The target was small ribosomal subunit protein bS16.

Target sequence: MVTIRLARHGAKKRPFYQIVVADSRFKATGRYIEKVGFFNPTAQGQEEGLRLDLDRVGHWVEQGAGLSDRVAKLVKDAKKAA

Starting antibody Fv, numbered sequentially along each chain: VH: QVQLVQSGAEVKKPGASVKVSCKASGYTFTSHNIHWVRQAPGQGLEWMGYIIPEVGYANYHQNFKDRVTMTRDTSISTAYMELSRLRSDDTAVYYCARRLFQGGLAAGLDPWGQGTTVTVSS VL: DIVMSQSPSSLSASVGDRVTITCKSSQSLFSSRRNKNLLAWYQQKPGKSPKLLIYWASTLQSGVPDRFSGSGSGTDFTLTISSLQPEDFATYYCQQDLYPLTFGQGTKLEIK

Structure prediction before any mutation:
């Protein structure tokens, strides 16, 4: 099953996430098909905290990909900012 | 039973807007996408776009991008399509249709709503 | 946009006849990632909405009579009705599922 999910990166106390399209059988930081954005929960000031290519997200969902709960929230947040 | 029931026929003047509703029942509304397709009299089918009800993201065919808005209200399992700055060649039957998934892959569109006739005349 | 061309535009046939309708696309509809030809067939009766018959070129939708079948791959596809019934009077559309979605112009089937 294909899913759009967060892939954990960054330091232990400074998490940074790529937003990736992956087979649900892959581990959270493992292989992925496509990167569609990033989420930086520790972004400060003018630093960009969320970037999402909504057209690519829509493309994958239309082919049957699922959204993780966390990514679904980020998509809603990105839609409002757009 | 899975059903899509649309709002009733509309008569509009050029320059107006129309908003068509599509109420879903018999399945989890947020687990399937809704497509909009129109059919002018005596013509074939023209795809307009889709909405992902779970998150409210919509994608539009380039021909409609400047005039169409697709929304939904998940609390009443209803999708909406609004077409603005209507012209006489927007006269058509407008359908909503559900994206079918089989084995986690997109299949065809099933079911379709009954259609909403929109007539644009002077 | 992918152009879908159906043939014939219309035909008349008798109950019990074998009927074939063809659909040609301007590009291959094969998706290697999904290992499927992204082609669907719909039936539309006068005054009614379309009904899905076949998806992925050859997979019969649930509840559709098995006298309907689909075949083909790449750019050339066929819908077959093996023994025409009176309720099969309709217009038939092919539809490709690569982005953006497009439909054939339709084939009107009249029953003698």
């Amino acid at each position: 099953m294909v899913t759009i999910r967060l892939a954990r990166h960054g330091a232990k106390k400074r998490p940074f996430y790529q937003i990736v399209v992956a087979d649900s059988r892959f581990k959270a930081t493992g292989r992925y098909i496509e990167k569609v954005g990033f989420f930086n929960p520790t972004a400060q000031g003018q630093e960009e905290g969320l970037r999402l290519d909504l057209d690519r997200v829509g493309h994958w969902v239309e082919q049957g990909a699922g959204l993780s709960d966390r990514v679904a929230k980020l998509v809603k947040d990105a839609k409002k900012a757009a | 039973q899975v059903q899509l029931v649309q709002s009733g026929a509309e008569v509009k003047k050029p320059g107006a807007s129309v908003k068509v509703s599509c109420k879903a029942s018999g399945y989890t509304f947020t687990s399937h996408n809704i497509h909009w397709v129109r059919q002018a009299p005596g013509q074939g089918l023209e795809w307009m776009g889709y909405i992902i009800p779970e998150v409210g993201y919509a994608n539009y065919h380039q021909n409609f991008k400047d005039r169409v808005t697709m929304t939904r209200d998940t609390s009443i399992s209803t999708a909406y399509m609004e077409l603005s700055r209507l012209r006489s060649d927007d006269t058509a039957v407008y359908y909503c249709a559900r994206r079918l998934f089989q084995g986690g892959l997109a299949a065809g569109l099933d079911p379709w709503g009954q259609g909403t006739t929109v007539t644009v005349s002077s | 946009d992918i152009v879908m061309s159906q043939s014939p535009s219309s035909l008349s046939a008798s109950v019990g006849d074998r009927v074939t309708i063809t659909c040609k696309s301007s590009q291959s509809l094969f998706s290697s990632r999904r290992n499927k030809n992204l082609l669907a067939w719909y039936q539309q009766k006068p005054g009614k909405s379309p009904k899905l018959l076949i998806y992925w070129a050859s997979t019969l939708q649930s509840g559709v009579p098995d006298r309907f079948s689909g075949s083909g791959s790449g750019t050339d596809f066929t819908l077959t009705i093996s023994s025409l019934q009176p309720e099969d009077f309709a217009t038939y559309y092919c539809q490709q599922d690569l982005y953006p979605l497009t439909f054939g112009q339709g084939t009107k089937l009249e029953i003698k």

All structures and outcomes were computed rather than measured, so each statement about binding is a prediction from a modelled interface.

## Variant 1

Swapping heavy-chain E to L at position 54 and light-chain D to S at position 97 sent computed binding far below that of the starting design, the first baseline. Heavy-chain E54 had only grazed target L67, A72 and K76, and light-chain D97 had made no lasting contact. The variant could not be placed reliably on the target, a loss that these marginal contacts did not explain.

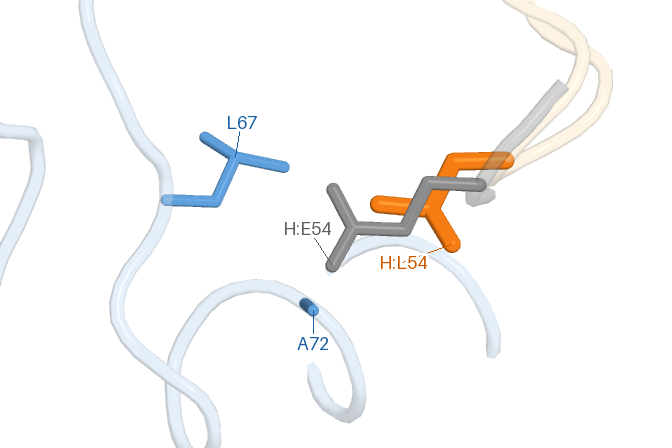
Heavy-chain E to L at position 54 beside target L67 and A72, with the old side chain gray, the new one orange and target residues blue. Throughout, dashed lines are the polar contacts of just the one model drawn; the description keeps to bonds found in a majority of the models.

## Variant 2

Heavy-chain Y to I at position 57, N to I at 59 and R to K at 99, with light-chain R to N at 34, scored far below the baseline. Heavy-chain Y57 had rested on target L54 and G58 and hydrogen-bonded to D55, which heavy-chain N59 brushed. Heavy-chain R99 had formed a salt bridge with target E62, and light-chain R34 had leaned on Q63. No dependable pose emerged. Isoleucine lacks tyrosine's hydroxyl and lysine has less reach than arginine, so either swap could have disrupted a polar anchor.

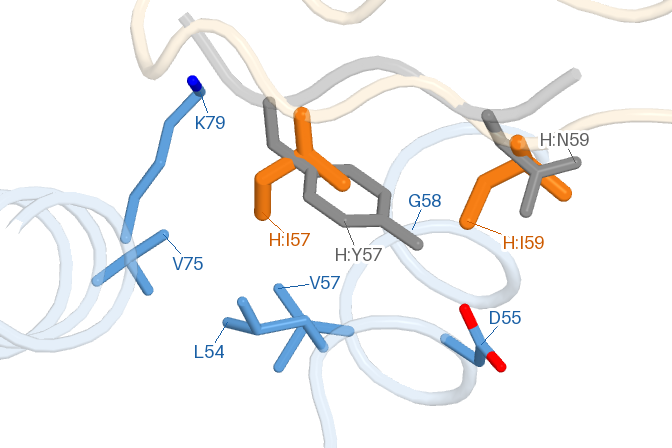
Heavy-chain Y to I at position 57 and N to I at 59, near target L54, D55 and G58.

## Variant 3

The calculation strongly disfavored heavy-chain V to I at position 55, F to G at 101 and G to E at 104, combined with light-chain R to Y at 34. Heavy-chain V55 had nestled among target L67, A72, V75 and K76, while the other three had lain around target Q63 and G64. The new binding geometry was uncertain. Crowding at position 55 or a reshaped CDR-H3 loop were both plausible causes.

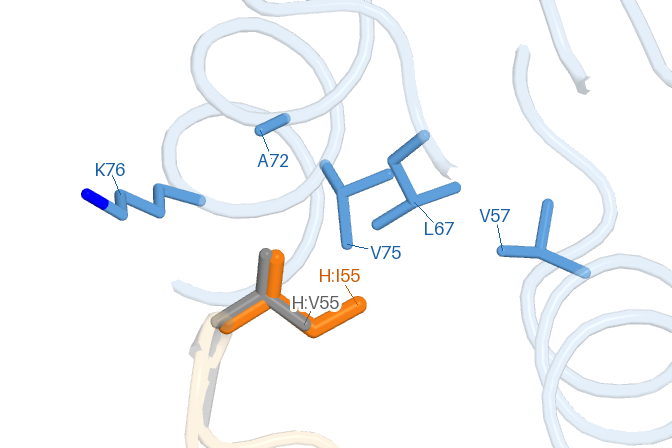
Heavy-chain V to I at position 55, overlaid on the baseline pose among target L67, A72, V75 and K76.

## Variant 4

With heavy-chain V to A at position 55 and R to Y at 99, computed binding went down sharply, and the complex could not be modelled with confidence. Alanine probably covered less of the largely hydrophobic patch around target L67 and V75, and neutral tyrosine could not replace arginine's salt bridge to target E62.

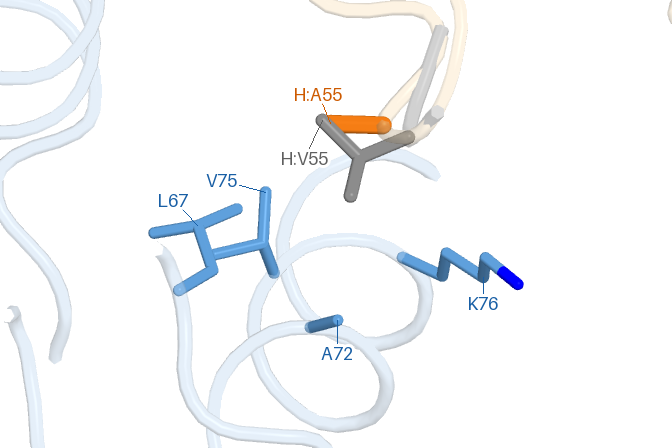
Heavy-chain V to A at position 55, overlaid on the baseline pose beside target L67, A72, V75 and K76.

## Variant 5

Heavy-chain Y to K at position 50 and V to F at 55 came out far behind in the prediction. Heavy-chain Y50, in CDR-H2, had lain against target G58 and E62 and hydrogen-bonded to the G58 backbone. No reliable new contacts could be assigned. Glycine leaves a helix surface open to a flat ring, which flexible lysine may have imitated poorly, while phenylalanine may have been too bulky for valine's site.

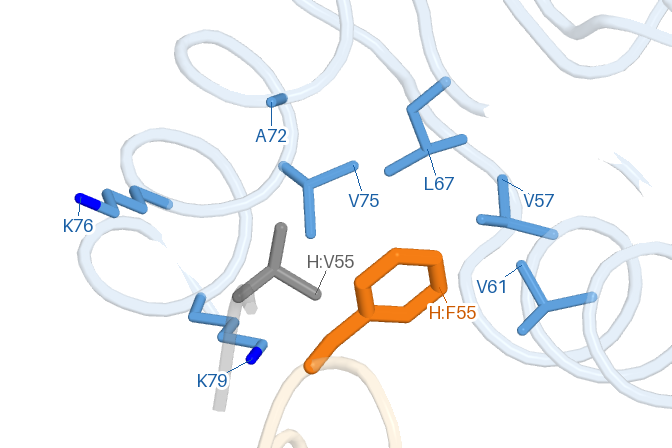
Heavy-chain V to F at position 55, among target V61, L67, A72, V75 and K76.

## Variant 6

Heavy-chain H to N at position 35 and light-chain R to L at 34 were predicted to diminish binding. In CDR-H1, asparagine kept histidine's hydrogen bond to target E62 but lost its packing, and the light-chain leucine only skimmed target Q63, where arginine had rested. Heavy-chain F101 gained contact with E62, apparently too little to offset the looser fit.

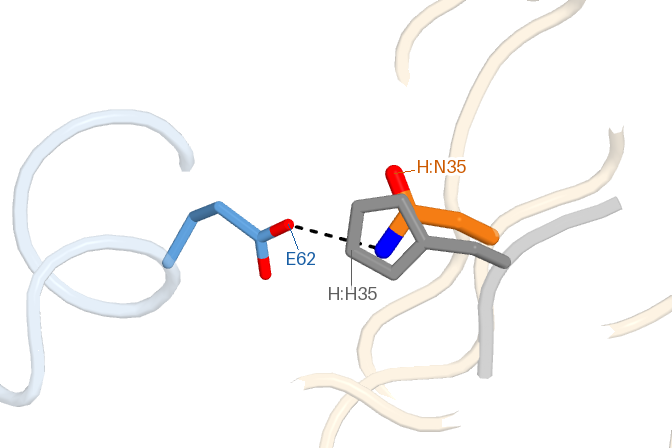
Heavy-chain H to N at position 35, beside target E62.

## Variant 7

A variant with heavy-chain R to L at position 99 and A to L at 106 scored far below the baseline. Heavy-chain A106 had sat against target Q63, joined to it by a backbone-to-backbone hydrogen bond. The model settled on no clear pose. Leucine at 99 removed the charge that had paired with target E62, and leucine at 106 may have pushed the backbones apart.

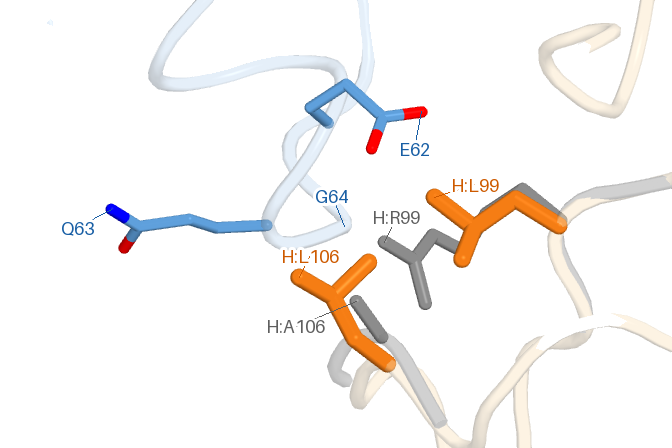
Heavy-chain A to L at position 106 and R to L at 99, overlaid on the baseline pose near target E62, Q63 and G64.

## Variant 8

Computed binding went down with heavy-chain E to L at position 54 and F to Q at 101. Leucine, like glutamate, merely grazed target L67, A72 and K76. Phenylalanine had packed against target G64, whereas glutamine only brushed V61 and G64. That weaker contact may have mattered, although the swaps were not separated. The starting design remained the baseline.

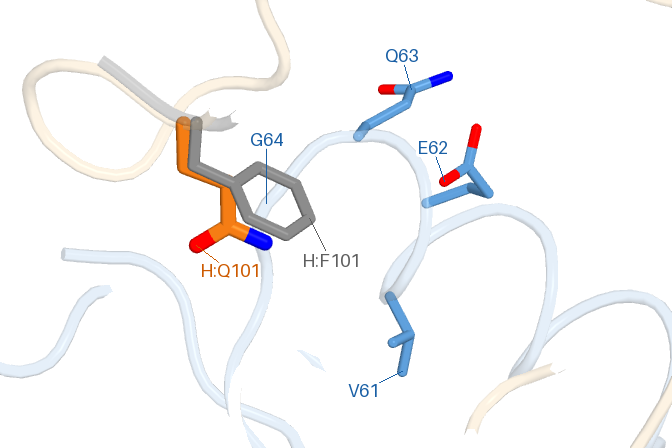
Heavy-chain F to Q at position 101, near target V61, E62, Q63 and G64.

## Variant 9

Heavy-chain N to P at position 33 and light-chain L to I at 101 were predicted to boost binding, and both entered the baseline. Proline gave up asparagine's hydrogen bond to target E62 but stayed packed against it. Neither light-chain residue at 101 made steady target contact.

Heavy-chain I52 gained packing with target G58, and heavy-chain F101 with E62, although light-chain D97 now lay near the similarly charged E62. Proline may have stiffened CDR-H1 in a useful shape, but an indirect light-chain effect was also possible.

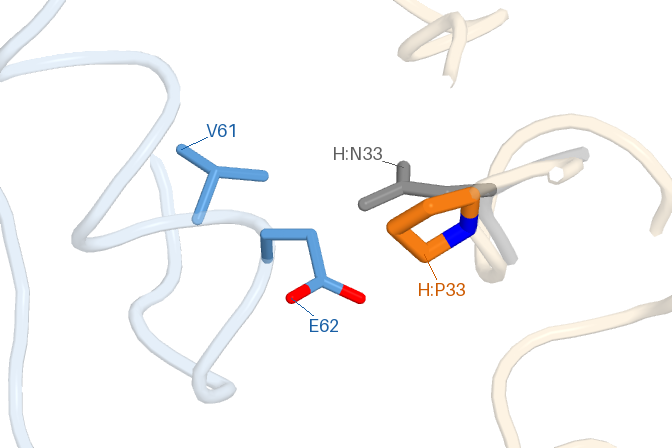
Heavy-chain N to P at position 33, beside target V61 and E62.

## Variant 10

Heavy-chain Y to V at position 57 and R to Y at 99 scored far below the new baseline. No trustworthy pose was found, but the chemistry suggested two losses: valine's side chain could not hydrogen-bond to target D55, and tyrosine offered no positive charge to target E62.

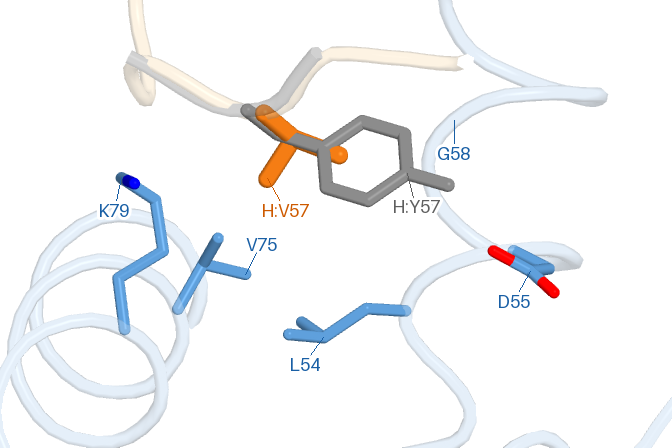
Heavy-chain Y to V at position 57, overlaid on the baseline pose near target L54, D55 and G58.

## Variant 11

The pairing of heavy-chain Y to N at position 50 with I to V at 52 was heavily disfavored by the calculation. Together, the old side chains had covered target G58, V61 and E62 on one helix face. The variant's placement was unresolved. Shortening both probably left that face poorly covered and put the hydrogen bond to the G58 backbone out of reach.

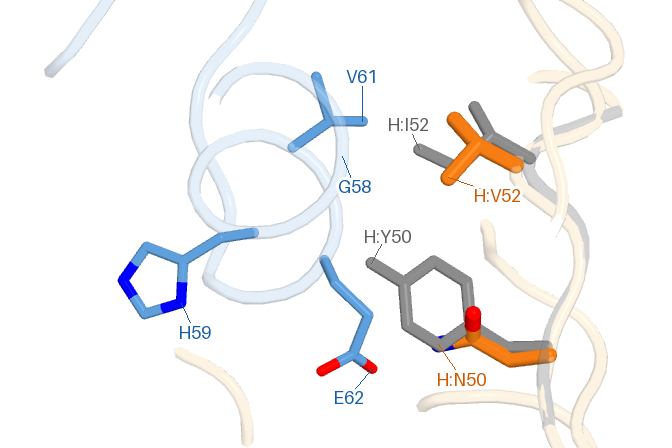
Heavy-chain I to V at position 52 and Y to N at 50, overlaid on the baseline pose along target G58, V61 and E62.

## Variant 12

Computed binding fell steeply after heavy-chain Y to P at position 57 and G to R at 104, and no convincing complex resulted. Proline could not reproduce tyrosine's hydrogen bond to target D55 and may have distorted CDR-H2. Glycine had only skirted target Q63 and G64, where a long arginine might have been hard to accommodate.

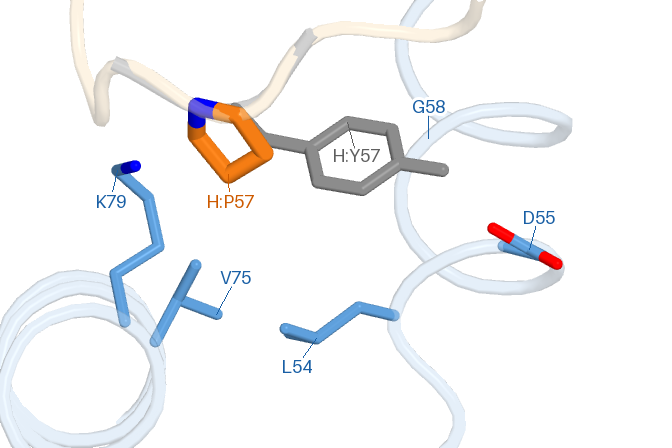
Heavy-chain Y to P at position 57, overlaid on the baseline pose near target L54, D55 and G58.

## Variant 13

Heavy-chain F to K at position 101 and light-chain F to Y at 30 came out ahead in the prediction, and both were carried forward. The heavy-chain phenylalanine had packed against target E62, Q63 and G64, whereas lysine retained only G64. Light-chain position 30 had no stable target contact before or after. The contacts therefore did not explain the gain, though a positive charge may have suited the neighbourhood of acidic E62.

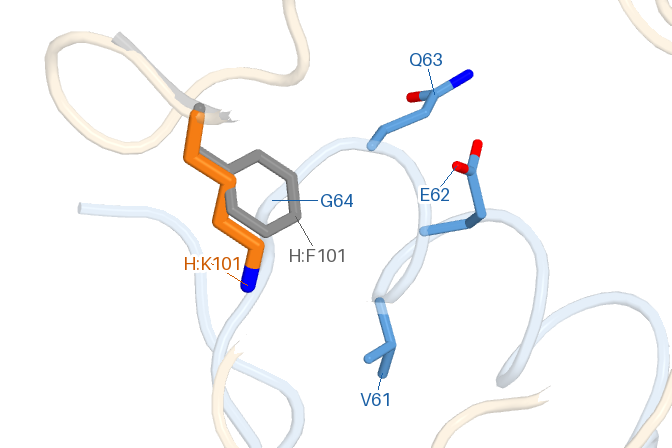
Heavy-chain F to K at position 101, near target V61, E62, Q63 and G64.

## Variant 14

The calculation disfavored heavy-chain P to G at position 33 with Y to H at 57. Glycine lost proline's contact with target E62. Histidine kept the packing against target L54 and the hydrogen bond to D55, but lost G58.

Elsewhere in the heavy chain, Y50 gained target G58, I52 gained E62, and N59 hydrogen-bonded to the D55 backbone, while V55 lost target A72 and K76. The loops seemed to have resettled at the expense of the hydrophobic patch.

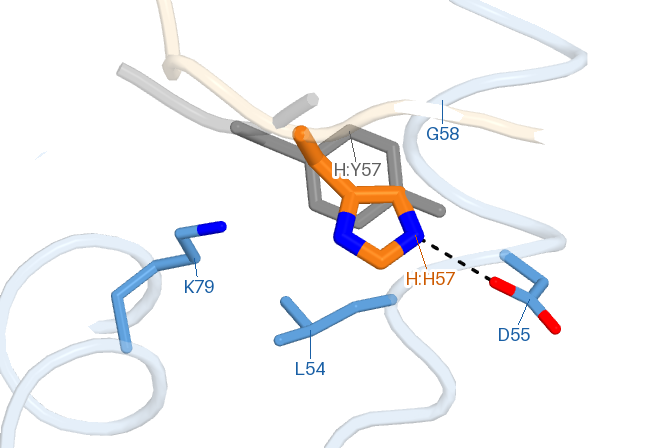
Heavy-chain Y to H at position 57, beside target L54, D55 and G58.

## Variant 15

Heavy-chain R to N at position 99 and L to M at 105 were predicted to diminish binding greatly, and left the pose in doubt. Heavy-chain L105 had made only glancing contact with target Q63. The likelier cause was thus the short, neutral asparagine, which could not sustain the salt bridge to target E62.

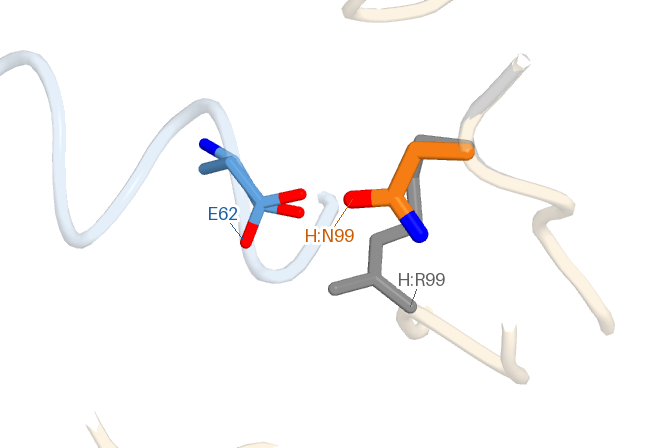
Heavy-chain R to N at position 99, overlaid on the baseline pose beside target E62.

## Variant 16

Combining heavy-chain Y to L at position 57 with R to N at 99 put the variant far behind in the prediction, without a credible pose. Leucine retained hydrophobic bulk but had no hydroxyl for target D55, and asparagine again lacked a charge for target E62. Two polar anchors on the same helix were presumably lost together.

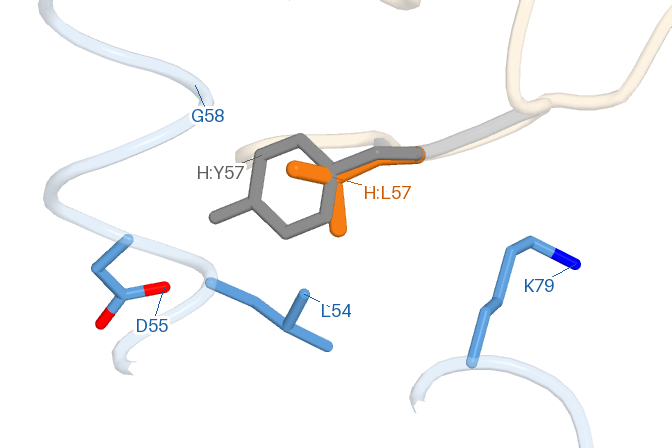
Heavy-chain Y to L at position 57, overlaid on the baseline pose near target L54, D55 and G58.

## Variant 17

With heavy-chain Y to G at position 50 and N to F at 59, the design scored far below the baseline, and its interface could not be defined. Glycine removed the ring and hydroxyl that had engaged target G58 and E62, probably leaving a cavity. A ring at position 59, where asparagine had scarcely reached target D55, evidently did not compensate.

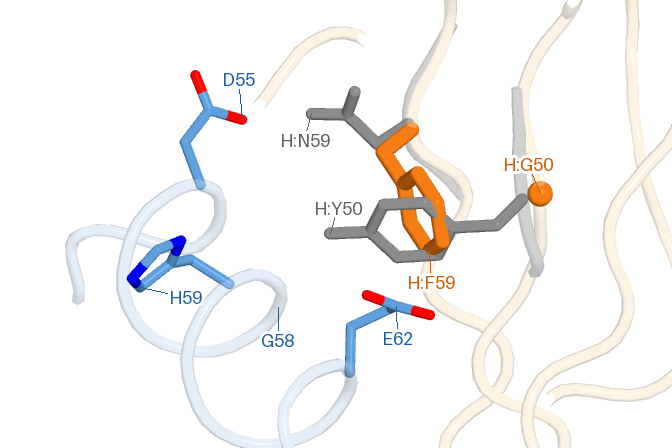
Heavy-chain Y to G at position 50 and N to F at 59, overlaid on the baseline pose near target D55, G58 and E62.

## Variant 18

Heavy-chain L to A at position 100, L to Q at 105 and L to F at 109, with light-chain D to G at 97, were favored by the calculation, and all were kept. Heavy-chain positions 100 and 109 made no steady target contact in either form, while glutamine at 105 brushed target G64 as well as Q63. Light-chain G97 removed the negative charge near target E62.

Heavy-chain I52 and R99 gained packing with E62, and heavy-chain Y57 with target D55. In exchange, packing was lost between heavy-chain I52 and target G58, heavy-chain K101 and G64, and light-chain R34 and Q63. Relief of charge repulsion was a plausible contributor, but no swap was isolated, and removing the same charge with serine in variant 1, in a different background, had accompanied a large loss.

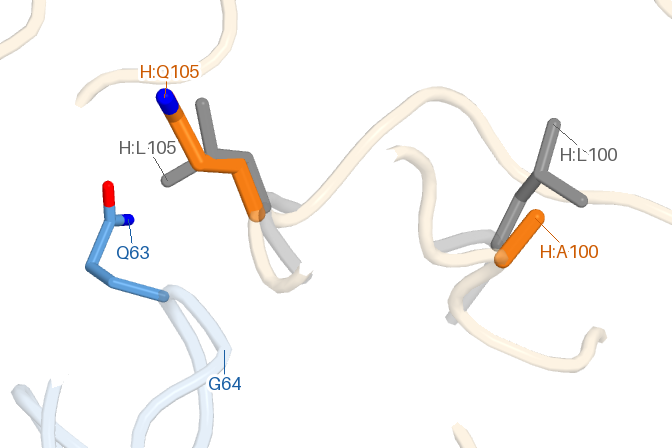
Heavy-chain L to Q at position 105 and L to A at 100, with target Q63 and G64.

## The final design and the target's preferences

Variant 18, which also carried the swaps of variants 9 and 13, was the best overall. It scored far above the starting design, with a confidently predicted interface.

Final sequence: VH: QVQLVQSGAEVKKPGASVKVSCKASGYTFTSHPIHWVRQAPGQGLEWMGYIIPEVGYANYHQNFKDRVTMTRDTSISTAYMELSRLRSDDTAVYYCARRAKQGGQAAGFDPWGQGTTVTVSS VL: DIVMSQSPSSLSASVGDRVTITCKSSQSLYSSRRNKNLLAWYQQKPGKSPKLLIYWASTLQSGVPDRFSGSGSGTDFTLTISSLQPEDFATYYCQQGLYPITFGQGTKLEIK

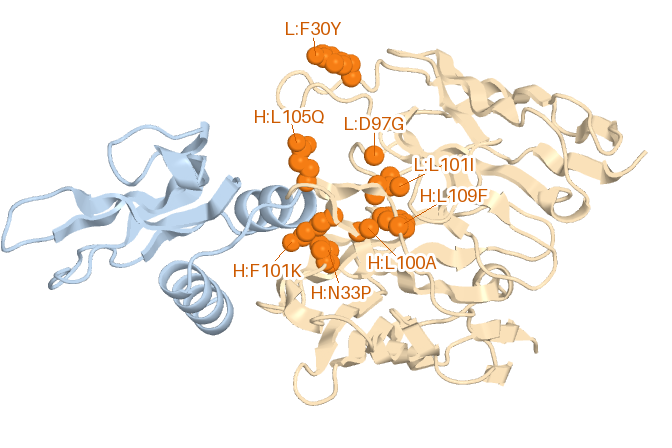
The whole final complex, with the target pale blue, the binder pale orange and side chains that differ from the start as orange spheres.

The predictions favored a binder that surrounded target E62. Heavy-chain R99 supplied the salt bridge, heavy-chain H35 and light-chain Y99 supplied hydrogen bonds, and heavy-chain P33, Y50 and I52 packed around it. Along the same helix, the preferred side chains were hydrogen-bonding aromatics: heavy-chain Y50 for the target G58 backbone and heavy-chain Y57 for target D55. Compact residues suited the edges, with heavy-chain V55 against target A72, V75 and K76, and heavy-chain A106 against Q63. Light-chain R33 added packing with target W60.

The predictions argued against replacing heavy-chain R99, Y50 or Y57, resizing heavy-chain V55 and, more tentatively, leaving an acidic residue near target E62. Because swaps always came in combination, these preferences remained inferences. Every favored variant preserved those four heavy-chain anchors and changed the residues around them.